The target is a four helix bundle protein from Bacteria candidate phyla, possibly a single domain of it: MKVDDLIVYNKLFNLAIEIHYLTLEFPKYELYEIGSQLRRSSNSAPANLAEGFGNKYTKIYSISISRAQGEIRETVHHLKIAHRKSYLEKERLNYFLDQYDECGRMLYSLNLSILKKKNKSDS

The starting binder is a nanobody of 118 residues: QVQLVESGGGLVQAGGSLRLSCAASRSDVRVIRIGWYRQAPGKQRELVADINNFGGTIYADSVKGRFTIARDNAKNTAYLQMNSLKPEDTAVYYCNALVLERFVKRLWGQGTQVTVSS

The predicted pose of the binder on its target:
Amino acid sequence: MKVDDLIVYNKLFNLAIEIHYLTLEFPKYELYEIGSQLRRSSNSAPANLAEGFGNKYTKIYSISISRAQGEIRETVHHLKIAHRKSYLEKERLNYFLDQYDECGRMLYSLNLSILKKKNKSDS
Amino acid sequence: QVQLVESGGGLVQAGGSLRLSCAASRSDVRVIRIGWYRQAPGKQRELVADINNFGGTIYADSVKGRFTIARDNAKNTAYLQMNSLKPEDTAVYYCNALVLERFVKRLWGQGTQVTVSS
Repeated sequence: MKVDDLIVYNKLFNLAIEIHYLTLEFPKYELYEIGSQLRRSSNSAPANLAEGFGNKYTKIYSISISRAQGEIRETVHHLKIAHRKSYLEKERLNYFLDQYDECGRMLYSLNLSILKKKNKSDS
Repeated sequence: QVQLVESGGGLVQAGGSLRLSCAASRSDVRVIRIGWYRQAPGKQRELVADINNFGGTIYADSVKGRFTIARDNAKNTAYLQMNSLKPEDTAVYYCNALVLERFVKRLWGQGTQVTVSS
């Protein structure tokens, strides 16, 4: 099983690409400010998942999932700020909020799944 | 080389319907998102509707409830059903997509005229 087989990994990957192109619509002075912060945090979410995937130590994999969830929260924060600065409309903000909320729920379920496998292995 | 192939559009009376279609010219690419922007004379280009490859959608407030976007991933094709058309919907509609082949590319269609007569 590869990390590419995880649905949530693919969703986060595609969202990072969408965020990249969104930030190119911001004013040029934001390209290396909030635009850069958005690109970094959105890319970090799937990157953390990839880093921890398949680790034989369940705790390390679980920590990587928690880090991905943190990057989602940071991305959502920056999107809300960008909306208040009028860089994206409410409809596009709500789309990203809904997509990242779904990803967050999927990461929660994934974490429960790997912890269940650890308890089974211990028995 | 990947291109967007647009169809649909034309002249319709207010209250009528049209269906736009936009297809990637190759089936061996992944279409990350696809949708339409429109531009009326003297106005800036605006997003109309968009859909990602997992079914997540965006609609402009001005078209919610009247327009529906859907996609057929097997055909790399999106469809925009435009119902209850108003003269204010008159514009050139441009298909736009993010496509992953070797690299991610943003593609634009040539545009399709939609004219709604009162």

The site is a largely helical surface that mixes nonpolar and charged side chains. From the binder's CDR1, I32 rests against target N14 and I17, while R33 forms a salt bridge with E18. In CDR2, N52 hydrogen-bonds to target Y95 and Q99, and N53 to N14. F54 lies against target N10 and K11, and I58 against E91 and Y95. In CDR3, L98, V104 and R106 gather around target Y21. The framework brings L47 against target R92 and puts D61 near the like charge of E91.

Numbering runs sequentially along each chain, with no antibody scheme. All the structures and outcomes here are computed, and none is measured. Each round makes a mutation in the incumbent, the best design so far, and compares the two.

## Round 1: Y59R

We begin in CDR2 with Y59R, and predicted binding is unchanged. The tyrosine only grazes target E91, and so does the arginine. A positive charge could in principle pair with that glutamate, but no salt bridge appears. The starting design remains the incumbent.

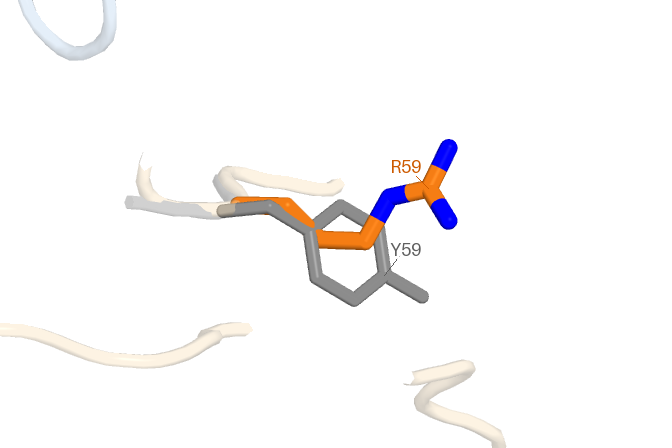
Y59R, with the old side chain in gray and the new one in orange; target residues are blue in these close-ups, though none is near enough to appear here. Here and below, any dashes link polar atoms that lie close in one sampled model; the text goes by what most predictions agree on, which may be fewer bonds.

## Round 2: R106K

R106K, in CDR3, outperforms the incumbent in silico. Arginine and lysine both lie against target Y21, and both carry a positive charge on a long, flexible chain. The slimmer lysine may fit more easily, but the contacts do not explain the gain. We carry K106 forward.

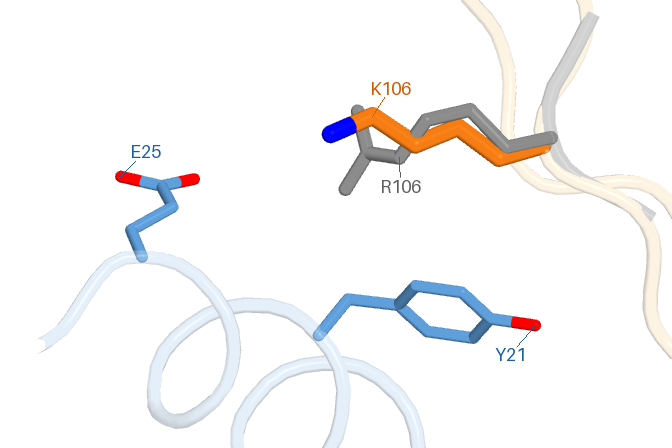
R106K alongside target Y21 and E25.

## Round 3: Y59Q

With Y59Q, the design scores level with the incumbent. Glutamine replaces the aromatic ring with a neutral amide and keeps the same faint contact with target E91. The ring apparently contributes little to the interface, and the incumbent stands.

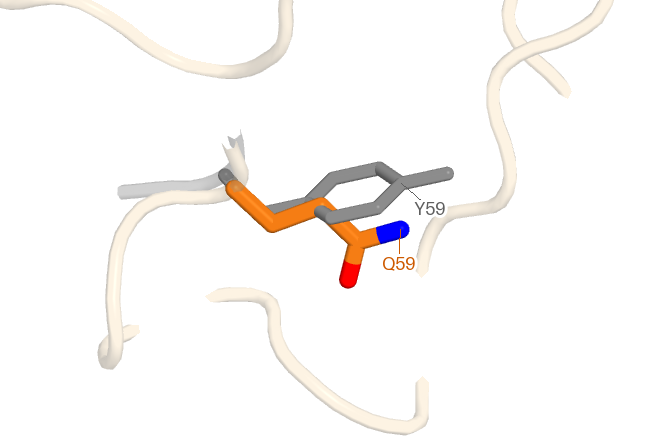
Y59Q, with no target residue close enough to show.

## Round 4: L98M

Computed binding goes down with L98M, in CDR3. In the incumbent, the leucine sits against both E18 and Y21 of the target. Methionine keeps only Y21, and the backbone of binder V104 also loses its hydrogen bond to that tyrosine. Methionine is similarly nonpolar but unbranched, which suggests that shape matters here. We keep the leucine.

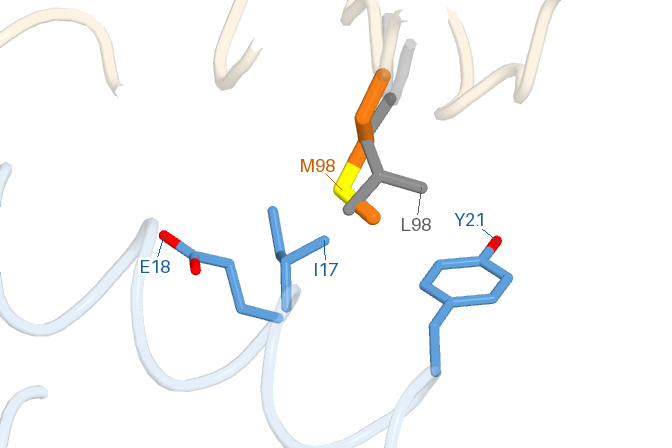
L98M with target I17, E18 and Y21.

## Round 5: L98R

At the same position, L98R ranks worse. The binder adopts a different pose, in which the arginine leaves target E18 and Y21 to lie against E25 and form a salt bridge with it. It also comes near the positive charge of target R92. The new salt bridge seems not to repay the lost packing and the possible repulsion, so the mutation is dropped.

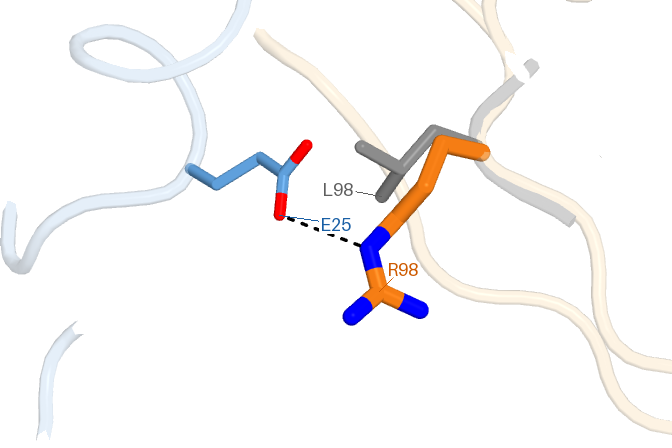
L98R and target E25, with the old binder overlaid on the new pose.

## Round 6: F103G

F103G, also in CDR3, scores below the incumbent. Neither the phenylalanine nor the glycine makes a lasting contact with the target, so the contacts offer no explanation. Glycine loosens a backbone, and it may unsettle the loop that presents binder V104 and K106. F103 stays.

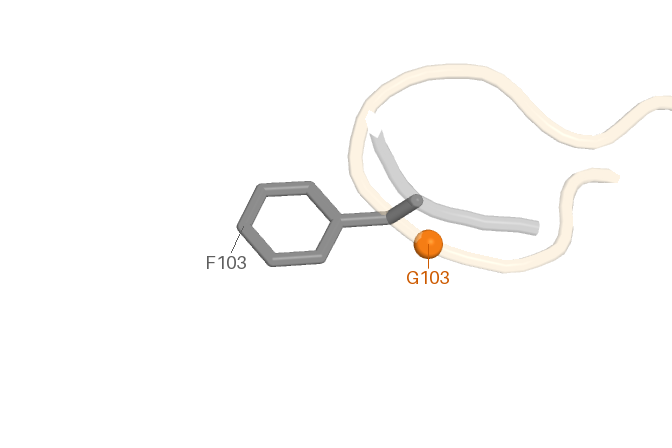
F103G, with no target residue in range.

## Round 7: L98D

Predicted binding is sharply reduced by L98D. The model cannot place this variant on the target with confidence, so there are no new contacts to read. We can only infer that a short, negatively charged side chain is a poor substitute for leucine against the ring of target Y21 and beside the acidic E18. The incumbent holds.

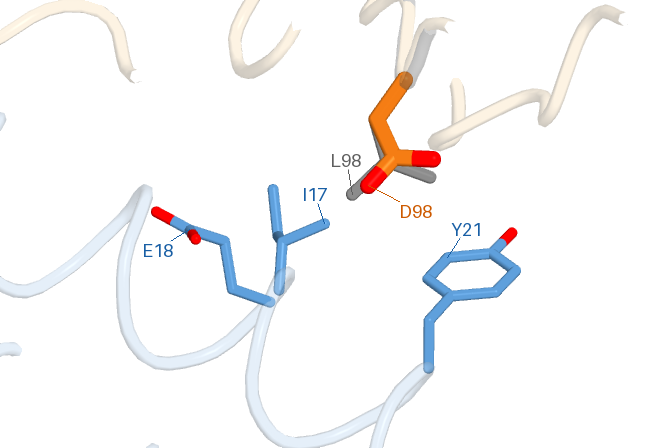
L98D overlaid on the earlier design's pose, with target I17, E18 and Y21.

## Round 8: I32V

I32V, in CDR1, underperforms in silico. Isoleucine packs against target N14 and I17, whereas valine only brushes those residues and E18. Valine keeps the branching but is one carbon shorter, and that lost reach is the likely cost. We retain I32.

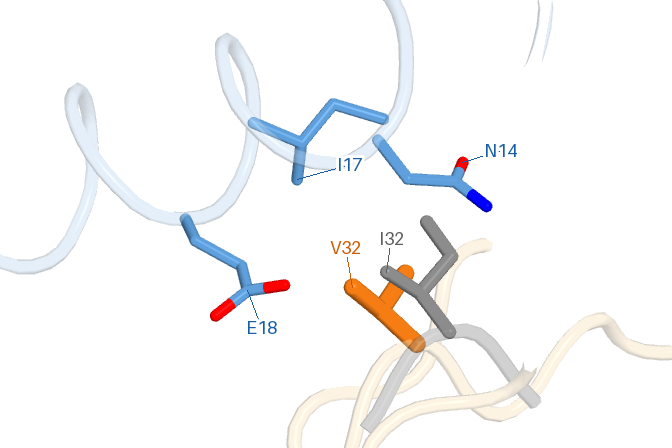
I32V facing target N14, I17 and E18.

## Round 9: G56D

Back in CDR2, G56D ranks worse than the incumbent. The glycine makes only glancing contact with target Y95 and Q99. Aspartate settles against Y95, but brings its negative charge close to target E18.

The pose shifts as well. Binder I32 moves from target N14 and I17 to Y21, R33 gains a salt bridge with E25 and packs against R92, and N52 loses its hydrogen bond to Y95. Repulsion from E18 is a plausible cause of the drop, though much else moves with it. The mutation is set aside.

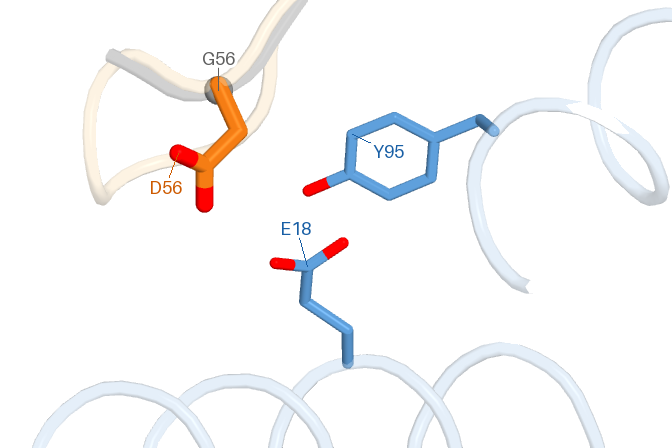
G56D with target E18 and Y95, the old binder superimposed on the new pose.

## Round 10: Y59I

Y59I leaves computed binding about where it is. Isoleucine, like tyrosine, hardly reaches target E91. Elsewhere, binder D61 comes to rest against E91 and F54 loses a contact with target I7, with no evident net effect. We keep the incumbent.

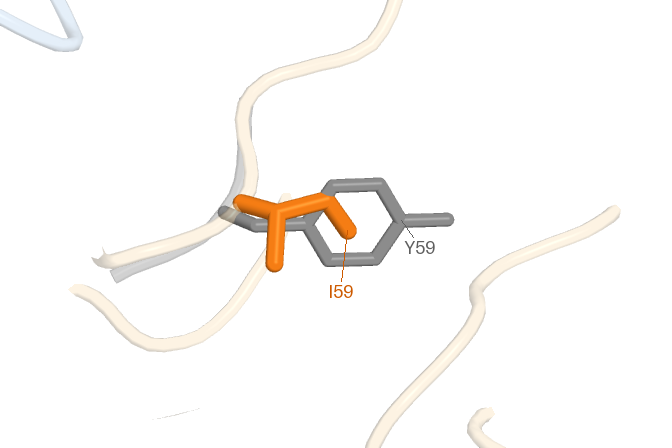
Y59I, with no target residue near enough to draw.

## Round 11: L98F

The design scores below the incumbent with L98F. The pose is different, and the phenylalanine lies against target E25 in place of E18 and Y21. A large, flat ring probably cannot occupy the space that leucine fills. Methionine, arginine, aspartate and phenylalanine all fall short here, which points to a need for a compact, branched, nonpolar side chain. L98 remains.

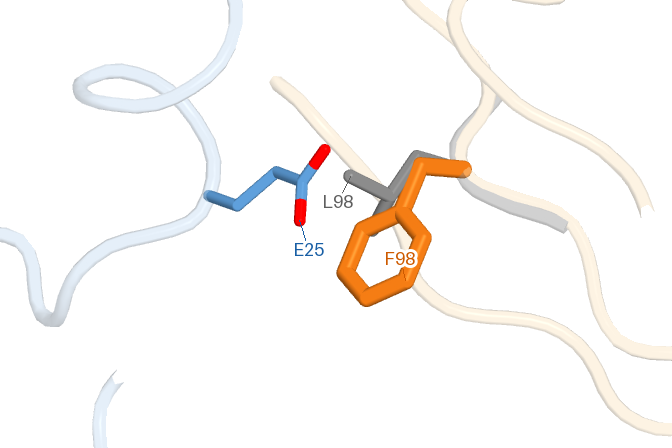
L98F beside target E25, with the old binder placed on the new pose.

## Round 12: N53M

Predicted binding is improved by N53M, in CDR2. The asparagine hydrogen-bonds to target N14, while methionine only skims it, and neighboring binder F54 loses its contact with target I7. These losses do not account for a gain. One possibility is that the hydrogen bond is worth little, since an amide bonds to water just as readily. M53 joins K106 in the new incumbent.

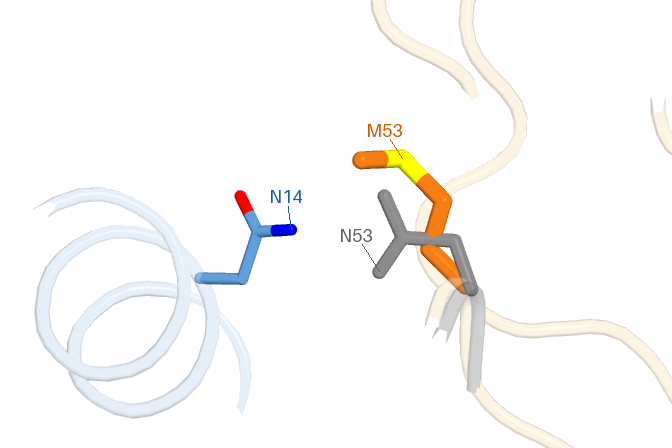
N53M next to target N14.

## Round 13: Y59W

Y59W ranks alongside the incumbent. Even tryptophan, the largest side chain, makes only marginal contact with target E91. Extra bulk finds nothing more to pack against, and we do not carry it forward.

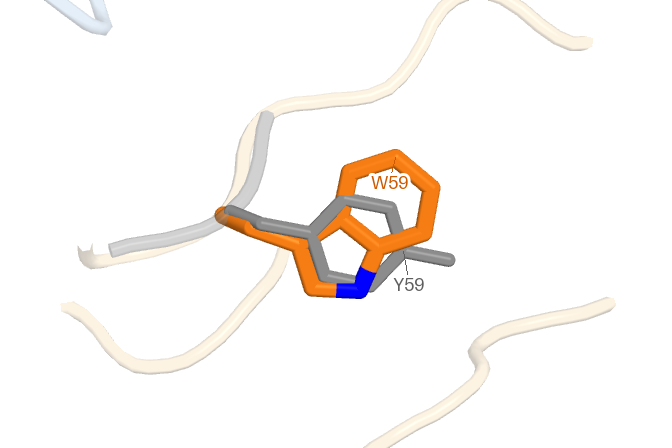
Y59W, with no target residue close enough to appear.

## Round 14: Y59S

With Y59S, predicted binding is again unchanged. The small, polar serine has the same slight contact with target E91 as the tyrosine. Neither size nor charge has mattered at this position, presumably because it lies at the fringe of the interface. The incumbent keeps Y59.

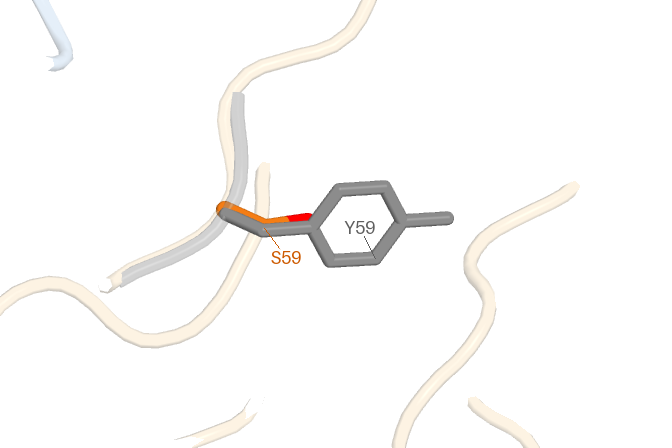
Y59S, with no target residue within drawing distance.

## Round 15: G56N

G56N scores far above the incumbent and takes its place. Where glycine scarcely meets target Y95 and Q99, asparagine packs against Y95 and hydrogen-bonds to both Y95 and E18. The pose shifts much as it does with G56D. Binder I32 trades target N14 and I17 for Y21, R33 pairs with E25 and lies against R92, and N52 releases Y95.

Aspartate and asparagine are nearly the same shape and produce similar rearrangements, so the shift alone is unlikely to explain the gain. The likely difference is that the amide can donate a hydrogen bond to E18, whereas the carboxylate repels it. The comparison is imperfect, because only the asparagine variant also carries M53.

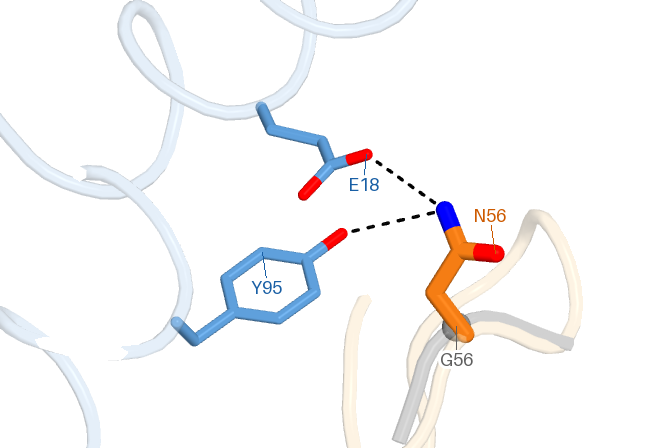
G56N with target E18 and Y95, the old binder aligned to the new pose.

## What this target wants

The best design overall carries N53M/G56N/R106K and ranks far better than the start, with a confidently predicted interface: QVQLVESGGGLVQAGGSLRLSCAASRSDVRVIRIGWYRQAPGKQRELVADINMFGNTIYADSVKGRFTIARDNAKNTAYLQMNSLKPEDTAVYYCNALVLERFVKKLWGQGTQVTVSS

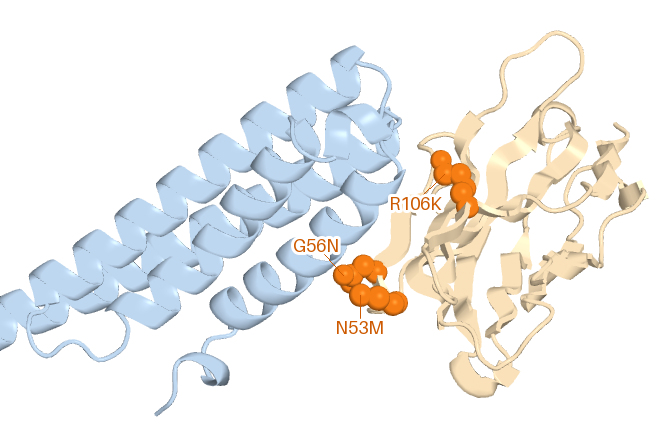
The final complex, with the target in pale blue, the binder in pale orange and the side chains that differ from the start as orange spheres.

The predictions favor nonpolar cover around target Y21. In the final pose, binder I32, M53, L98 and V104 all pack against that ring, with M53 also reaching I17 and V104 reaching L24. Leucine is preferred to every replacement tried at 98, and isoleucine to valine at 32, though both were tested before the pose shifted. Nearby, binder F54 covers target N14, I17 and E18.

The target's glutamates are best met by hydrogen-bond donors and positive charges. Binder N52 and N56 bond to E18, and N56, the largest single gain, also ties in Y95. Binder R33 and K106 form salt bridges with E25, although R33 sits near the like charge of target R92. Along the other side of the site, binder I58 packs against target E91, R92 and Y95, L47 meets E91, and Y37 hydrogen-bonds to E89.

The predictions argue against placing an acid near target E18, as aspartate at binder position 56 or 98 would, and against replacing F103 with glycine, even though it makes no steady contact. Position 59 tolerates every side chain tried and gains from none. What they favor most is a neutral amide at 56, bridging target E18 and Y95, beside a well-fitted nonpolar patch over Y21.